# A nanobody against a Bacillales serine/threonine protein phosphatase

A phenylalanine on a surface helix, flanked by acidic side chains, is the landmark of this site on a serine/threonine protein phosphatase from Bacillales. Our binder is a 112-residue nanobody. All structures and effects on binding described here come from computation, not experiment.

Target sequence: MILRTLVISDIHGCFDEFMELLDLVEYTVGKDRLILLGDYVDRGPKSKEVVQYVLELEKKDEVIILKGNHDERFVSLVERENPTVREMFFKYGGYETLKSYVPNFSMEHFDEAVDFIRQEYRHHIEFLNRTKLYFEDDHFIYVHAGLNPKFKDWKQQPVPDFYTIRETFLQGTVDTEKRIVFGHTATPLIHESGDIWMSGEKIGIDGGCVFGYQLNCLEIGNEGKLTQYEVPSKQKRSRI

Starting nanobody: EVQLVESGGGLVQAGGSLRLSCVASGITVSTSILAWYRQPPGNERDWVATIYKSILVYADSVKGRFTVSRDNAKNTLYLQMNSLEPEDTATYYCWDRGTGIWGQGTLVTVSS

Predicted starting complex, target first:
Amino acid sequence: MILRTLVISDIHGCFDEFMELLDLVEYTVGKDRLILLGDYVDRGPKSKEVVQYVLELEKKDEVIILKGNHDERFVSLVERENPTVREMFFKYGGYETLKSYVPNFSMEHFDEAVDFIRQEYRHHIEFLNRTKLYFEDDHFIYVHAGLNPKFKDWKQQPVPDFYTIRETFLQGTVDTEKRIVFGHTATPLIHESGDIWMSGEKIGIDGGCVFGYQLNCLEIGNEGKLTQYEVPSKQKRSRI
Amino acid sequence: EVQLVESGGGLVQAGGSLRLSCVASGITVSTSILAWYRQPPGNERDWVATIYKSILVYADSVKGRFTVSRDNAKNTLYLQMNSLEPEDTATYYCWDRGTGIWGQGTLVTVSS
Repeated sequence: MILRTLVISDIHGCFDEFMELLDLVEYTVGKDRLILLGDYVDRGPKSKEVVQYVLELEKKDEVIILKGNHDERFVSLVERENPTVREMFFKYGGYETLKSYVPNFSMEHFDEAVDFIRQEYRHHIEFLNRTKLYFEDDHFIYVHAGLNPKFKDWKQQPVPDFYTIRETFLQGTVDTEKRIVFGHTATPLIHESGDIWMSGEKIGIDGGCVFGYQLNCLEIGNEGKLTQYEVPSKQKRSRI
Repeated sequence: EVQLVESGGGLVQAGGSLRLSCVASGITVSTSILAWYRQPPGNERDWVATIYKSILVYADSVKGRFTVSRDNAKNTLYLQMNSLEPEDTATYYCWDRGTGIWGQGTLVTVSS
């Protein structure tokens, strides 16, 4: 019997904060459901460590791992030669991801570093590629970015919307009786606070940890009570 | 036929240094993913370091103390171990990712 659901998002290589948060909430395999909403990599210092830990978590009972846009981009970088993907990867904090896999990484060795990761960390890339786009239970929909209100059946929305949508989701109303738990758009950008944001059917939990705010956990009790837990970021405050 | 032969192990005092060699045949060290592992007495093999072209990766326990290098002309992989501690006592193996072949190992004993 699952006692509660714990939801965490946008770890972005903040491995130490993630470990502290799991300890704080006393996460118990087999009794708690754990849902991770995506964006395990980029910006923060320990992306490799986060991916390795989350890959091992996926093997446990009642663990759901979702896809973030940074995770998808990292997979694309490693699997395909694409100058546009490479440019966006480095623009949005990918240097730190490569550094976590290859501590002596420098741009002059980019091709060798990617080739090394493709060979030595194939299991990481395959794992990130197979993560789910969403998860749904009786009362909640869990997704990295959001749902596109322009689609009557949100399950028919374009695949990239699940991990990239922003303003269209935040400003629109989705035709569902369920509440939507999401990350991707950091709550400091929504209500100037790292705290979980709740408005109508929308529950934003991305506290901007890698930007120096906090890493949130949303607890959903078996009677539906919502509780926030958080740990402070160890990262320097920076612009989102 | 792929073969990896380690050498250079021995007894060394804590704080000392030692250099291990792994001579390869049947593969080319300059283009292979190669690694050092170690097996402490009564324990599992632990990863130590990996080298691939210009890419170098080290386990946290040895970072700053151990350095991997190679001599492409001799087709040989090296492990330079400095500031050795009793916890570094193990049989050290080299390993080729592409073939999965292990060397026979060389014993390093670090005394207090």

Numbering runs sequentially along each chain and follows no antibody scheme. The phenylalanine is the target's F116, which shares its helix with E112, A113, D115, Q119 and E120. The target's V102, P103, N104 and H109 lie in a neighbouring loop. Each variant is built on, and compared with, the best design so far, which we call the working design.

## The binder residues around F116

We begin with Y52L and I55K in the binder's CDR2: likely a far poorer binder than the working design. Y52 normally hydrogen-bonds to the target's D115 and lies against F116, while I55 nestles among the target's V102, E112, A113 and F116. The variant cannot be placed reliably on the target. Leucine lacks the hydroxyl and lysine brings charge to a largely nonpolar patch, so either could be responsible.

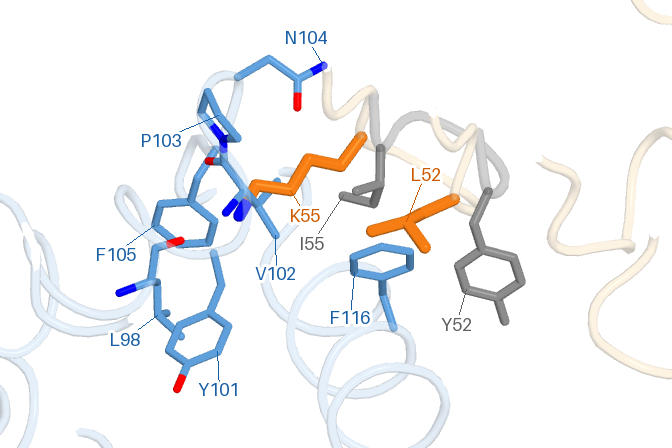
Y52L and I55K overlaid on the earlier pose near target V102, P103 and F116, with old side chains gray, new ones orange and target residues blue. In every panel, a dashed line is a polar contact in that particular model; the text follows the consensus of the predictions, so the two can differ.

For predicted binding, the pair I33A in CDR1 and L56K in CDR2 is very harmful. The binder's I33 reaches across the target's F116, Q119 and E120, and L56 makes a backbone hydrogen bond to the target's N104. Again no dependable pose emerges. Alanine is probably too short for that reach, although the lysine may also contribute.

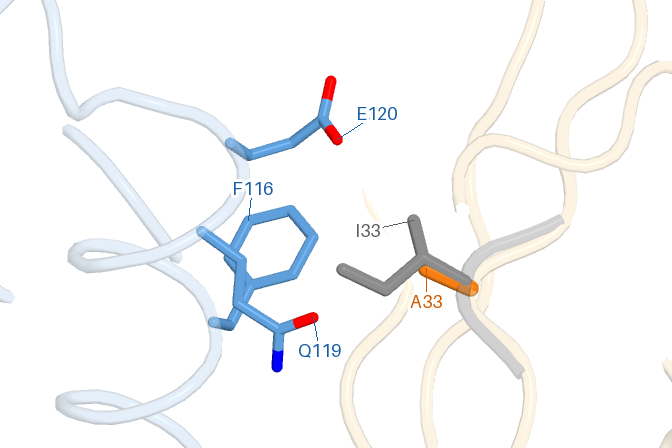
I33A overlaid on the earlier pose, beside target F116, Q119 and E120.

Should I55H be adopted, the target is expected to be held much more weakly. The model no longer settles on a binding geometry, and this time a single replacement is responsible. A flat, polar imidazole seems a poor substitute for isoleucine between the target's V102, A113 and F116.

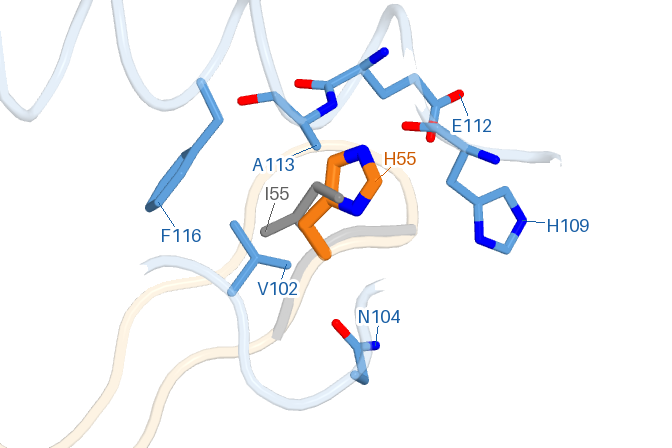
I55H overlaid on the earlier pose, among target V102, E112, A113 and F116.

When S32A and I33L are introduced into CDR1, predicted binding holds about steady. Position 32 has no lasting target contact in either form. Leucine meets F116, Q119 and E120 as isoleucine does, suggesting that a similarly sized hydrocarbon can do the job. The binder's T50 loses touch with the target's F116, and its V57 with P103. We retain neither replacement.

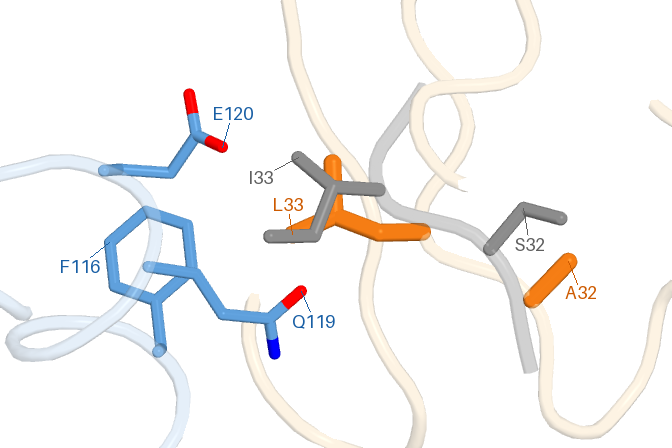
S32A and I33L, with target F116, Q119 and E120.

When you put I33S into the binder, computed affinity falls steeply. Isoleucine's contacts with F116, Q119 and E120 give way to an uncertain pose. Serine is small and polar, so we infer that position 33 needs nonpolar bulk to cover the phenyl ring.

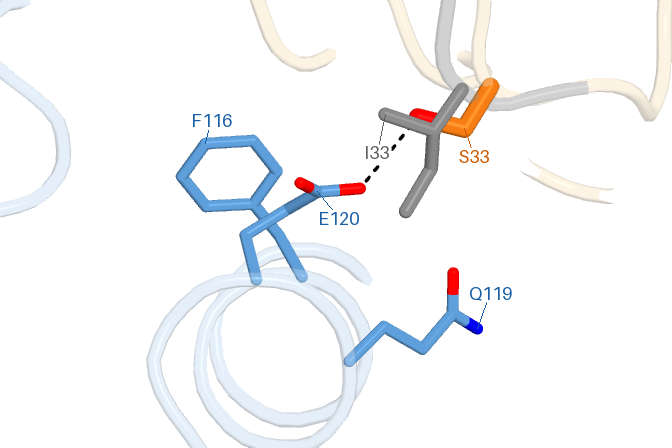
I33S beside target F116, Q119 and E120.

## From the H109 edge to Q119

Next come S54K and I55V in CDR2: likely a poorer binder than the working design. The binder's S54 hydrogen-bonds to the target's H109 and E112, and also makes backbone hydrogen bonds with N104 and E112. Lysine keeps the backbone bonds but merely rests against H109 and E112, forming no salt bridge. Valine, one carbon shorter than isoleucine, loses the target's A113. Either loss could matter.

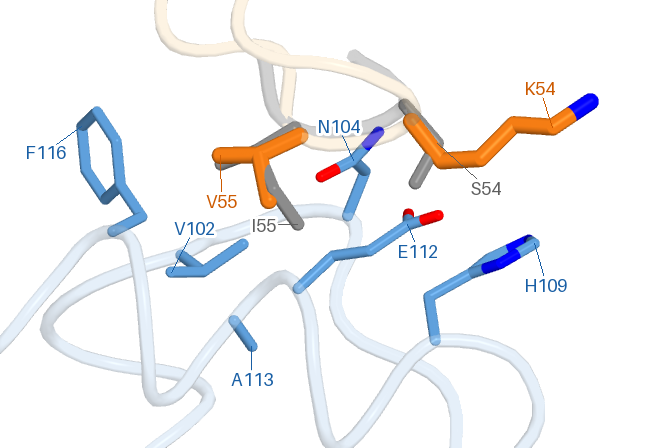
S54K and I55V, with target V102, N104, H109, E112, A113 and F116.

In the model, combining I33L in CDR1 with G100K in CDR3 benefits binding. Leucine keeps F116 and E120 but loses Q119, which gains a hydrogen bond from the binder's Y52, and the binder's T50 slips away from F116. Position 100 makes no persistent contact as glycine or lysine. These contacts do not clearly explain the gain, and neither replacement is tested alone. Both enter the working design.

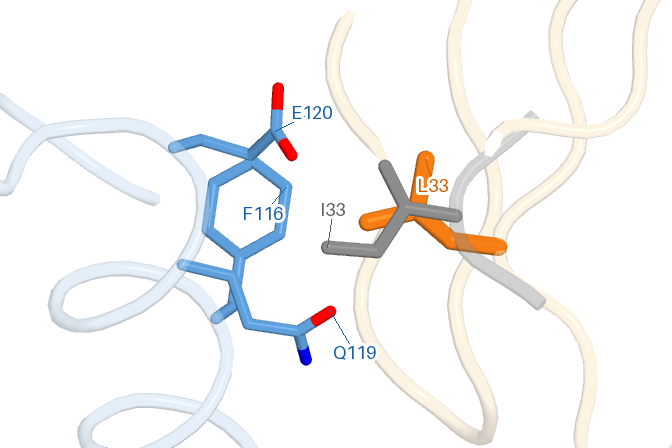
I33L against target F116, Q119 and E120.

If S54N is adopted, the predicted hold on the target stays about the same. Asparagine preserves the backbone bonds and the hydrogen bond to E112, while touching H109 without bonding to it. The H109 hydrogen bond therefore looks dispensable. Serine stays.

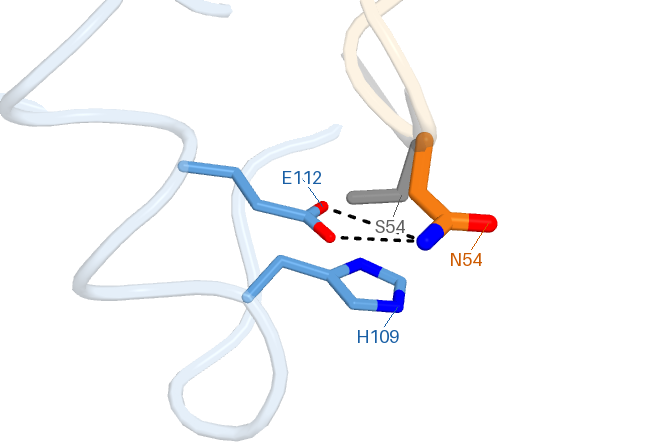
S54N next to target H109 and E112.

With S54D in CDR2 and R97Q in CDR3, modelled binding declines sharply. The binder's R97 ordinarily forms a salt bridge with the target's E120 and also contacts Q119. Glutamine cannot supply that charge, and aspartate at 54 would face the like-charged E112. Both are plausible causes, but the pose is too uncertain to show which applies.

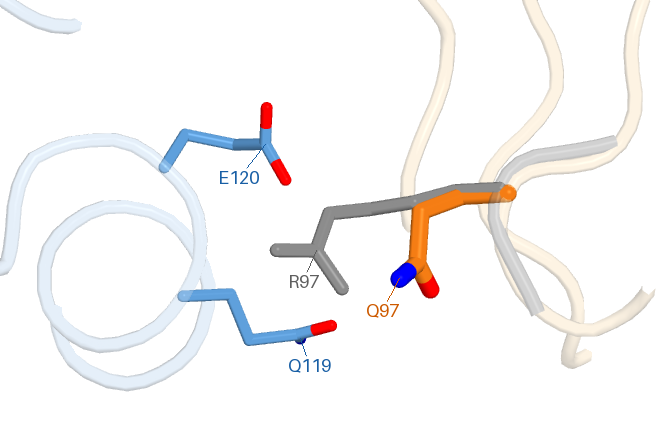
R97Q overlaid on the earlier pose, near target Q119 and E120.

Put S54H and L56Y into CDR2, and predicted affinity rises. Histidine behaves much like asparagine, keeping the backbone bonds, hydrogen-bonding to E112 and lying against H109. Tyrosine leans on the target's N104 in place of the backbone hydrogen bond made by L56, and the binder's Y52 gives up its bond to Q119. The larger rings may cover this edge more fully, though we cannot divide the credit. Both are carried forward.

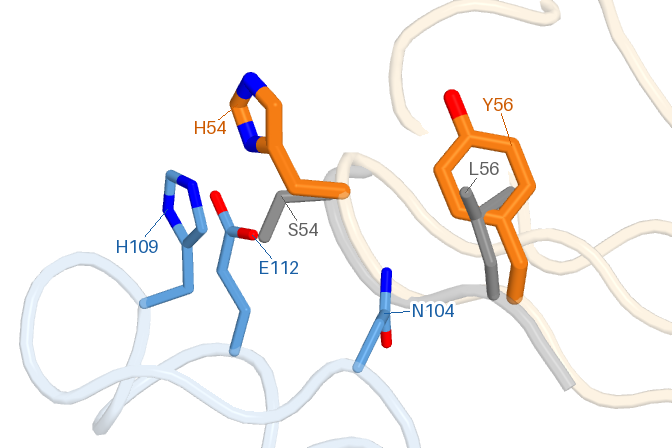
S54H and L56Y, with target N104, H109 and E112.

## The E120 end of the helix

Now consider T50K in CDR2: likely a better binder than the working design. Threonine only grazes the target's F116, whereas lysine lies against both F116 and E120 and forms a salt bridge with the glutamate. Its build appears to suit the spot, with a hydrocarbon stem for the ring and a charged tip for the acid. K50 joins the working design.

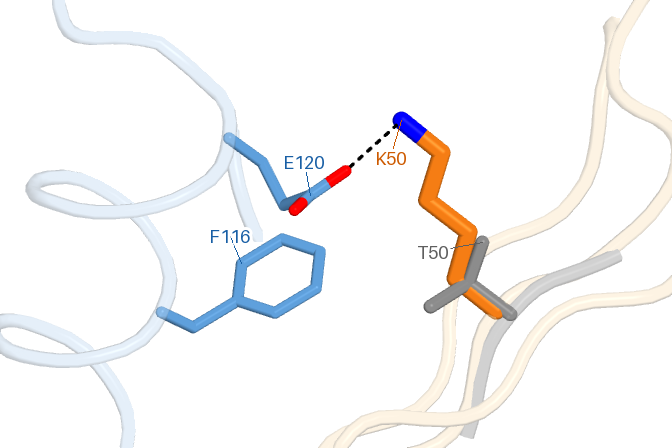
T50K with target F116 and E120.

Together, L33S in CDR1 and R97M in CDR3 do great harm to computed binding. The binder's L33 spans F116, Q119 and E120 in the working design, and R97 pairs with E120. The variant has no trustworthy pose. Serine at 33 was damaging on its own earlier, so this result says little about methionine, even though it removes a salt bridge.

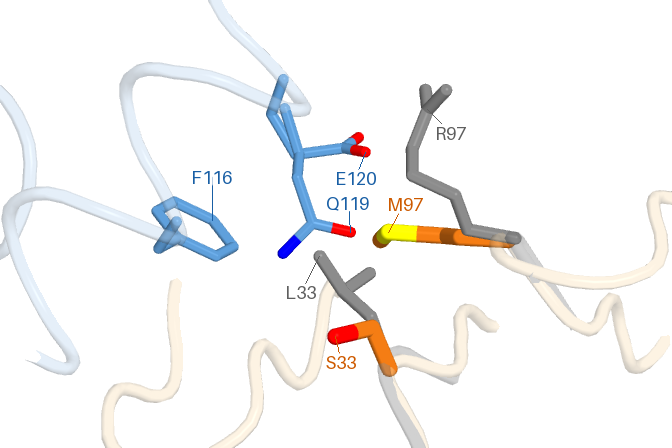
L33S and R97M overlaid on the earlier pose, near target F116, Q119 and E120.

Should L33K be adopted, the target is predicted to be held far more weakly. Lysine abandons leucine's contacts with F116, Q119 and E120 and forms a salt bridge with the target's D115. The binder's Y52 loses its own hydrogen bond to D115 and shifts to Q119 and E120, bonding to the latter. A new salt bridge apparently cannot repay the lost nonpolar contact and the rearrangement around it.

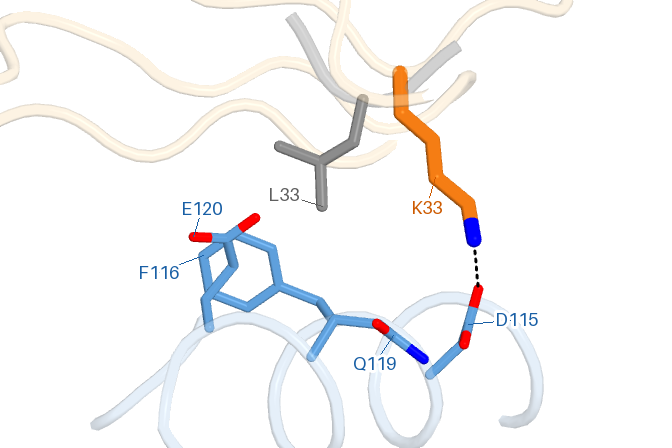
L33K with target D115, F116, Q119 and E120.

## The patch between V102 and F116

When K53S and I55P are introduced into CDR2, predicted binding declines severely. The binder's K53 normally rests against the target's E112, and I55 fills the space beside V102, A113 and F116. No convincing placement is found for the variant. Proline could distort the loop as well as underfill that space, but serine's share is unknown.

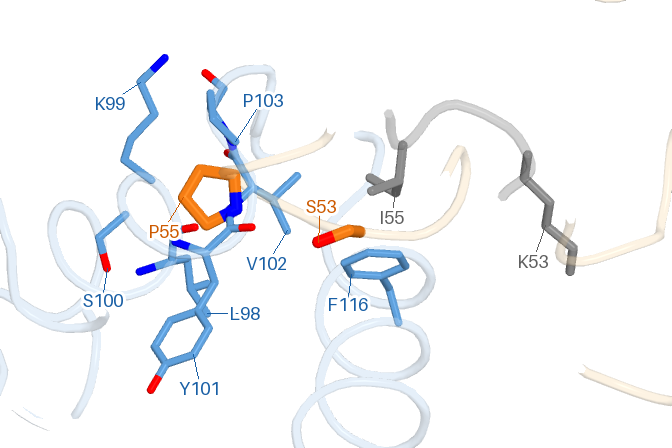
K53S and I55P overlaid on the earlier pose, near target Y101, V102, P103 and F116.

When you put L33M into CDR1 and I55L into CDR2, expected affinity falls. Methionine retains the contacts with F116, Q119 and E120. Leucine at 55 keeps V102, E112 and A113 but loses F116. This points to side-chain branching at 55, although the pairing leaves methionine's effect unresolved.

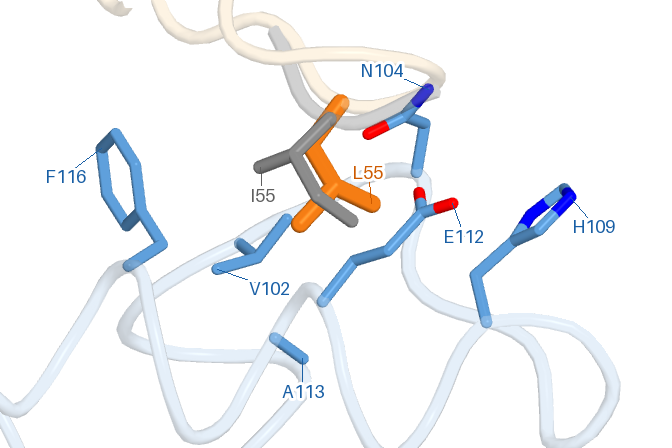
I55L among target V102, E112, A113 and F116.

## What the target asks of a binder

The best design overall carries I33L, T50K, S54H, L56Y and G100K. It is predicted to bind far better than the starting nanobody, and its interface is modelled with confidence.

Final nanobody: EVQLVESGGGLVQAGGSLRLSCVASGITVSTSLLAWYRQPPGNERDWVAKIYKHIYVYADSVKGRFTVSRDNAKNTLYLQMNSLEPEDTATYYCWDRGTKIWGQGTLVTVSS

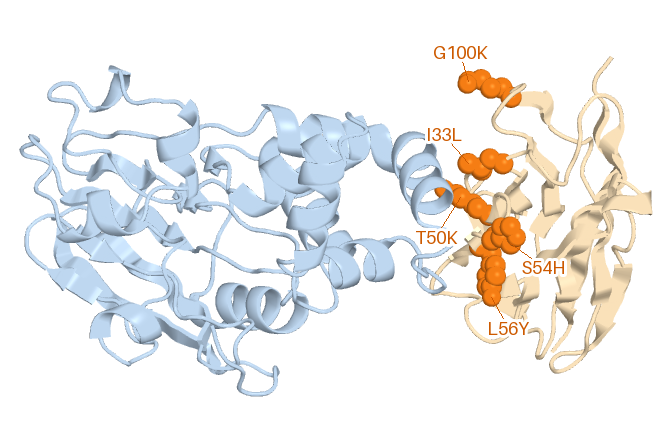
The final complex, with the target pale blue, the binder pale orange and side chains that differ from the start as orange spheres.

The predictions favor nonpolar cover for the target's F116, with leucine or isoleucine at binder position 33 and isoleucine at 55, assisted by Y52 and V57. Around that core they favor partners for the target's acids: K50 and R97 for E120, Y52 for D115, and a neutral hydrogen-bonding side chain at 54 for E112. Histidine at 54 with tyrosine at 56 suits the H109 and N104 edge. Support for Y52, R97 and K100 is less direct, since none is changed alone.

The predictions argue against small, polar or charged residues at 33 and against departing from isoleucine at 55. Charged residues at 54 also appear only in weaker-ranked pairs. Placement seems to decide the value of a positive charge on this acidic helix, since lysine improves predicted binding at 50 and greatly weakens it at 33.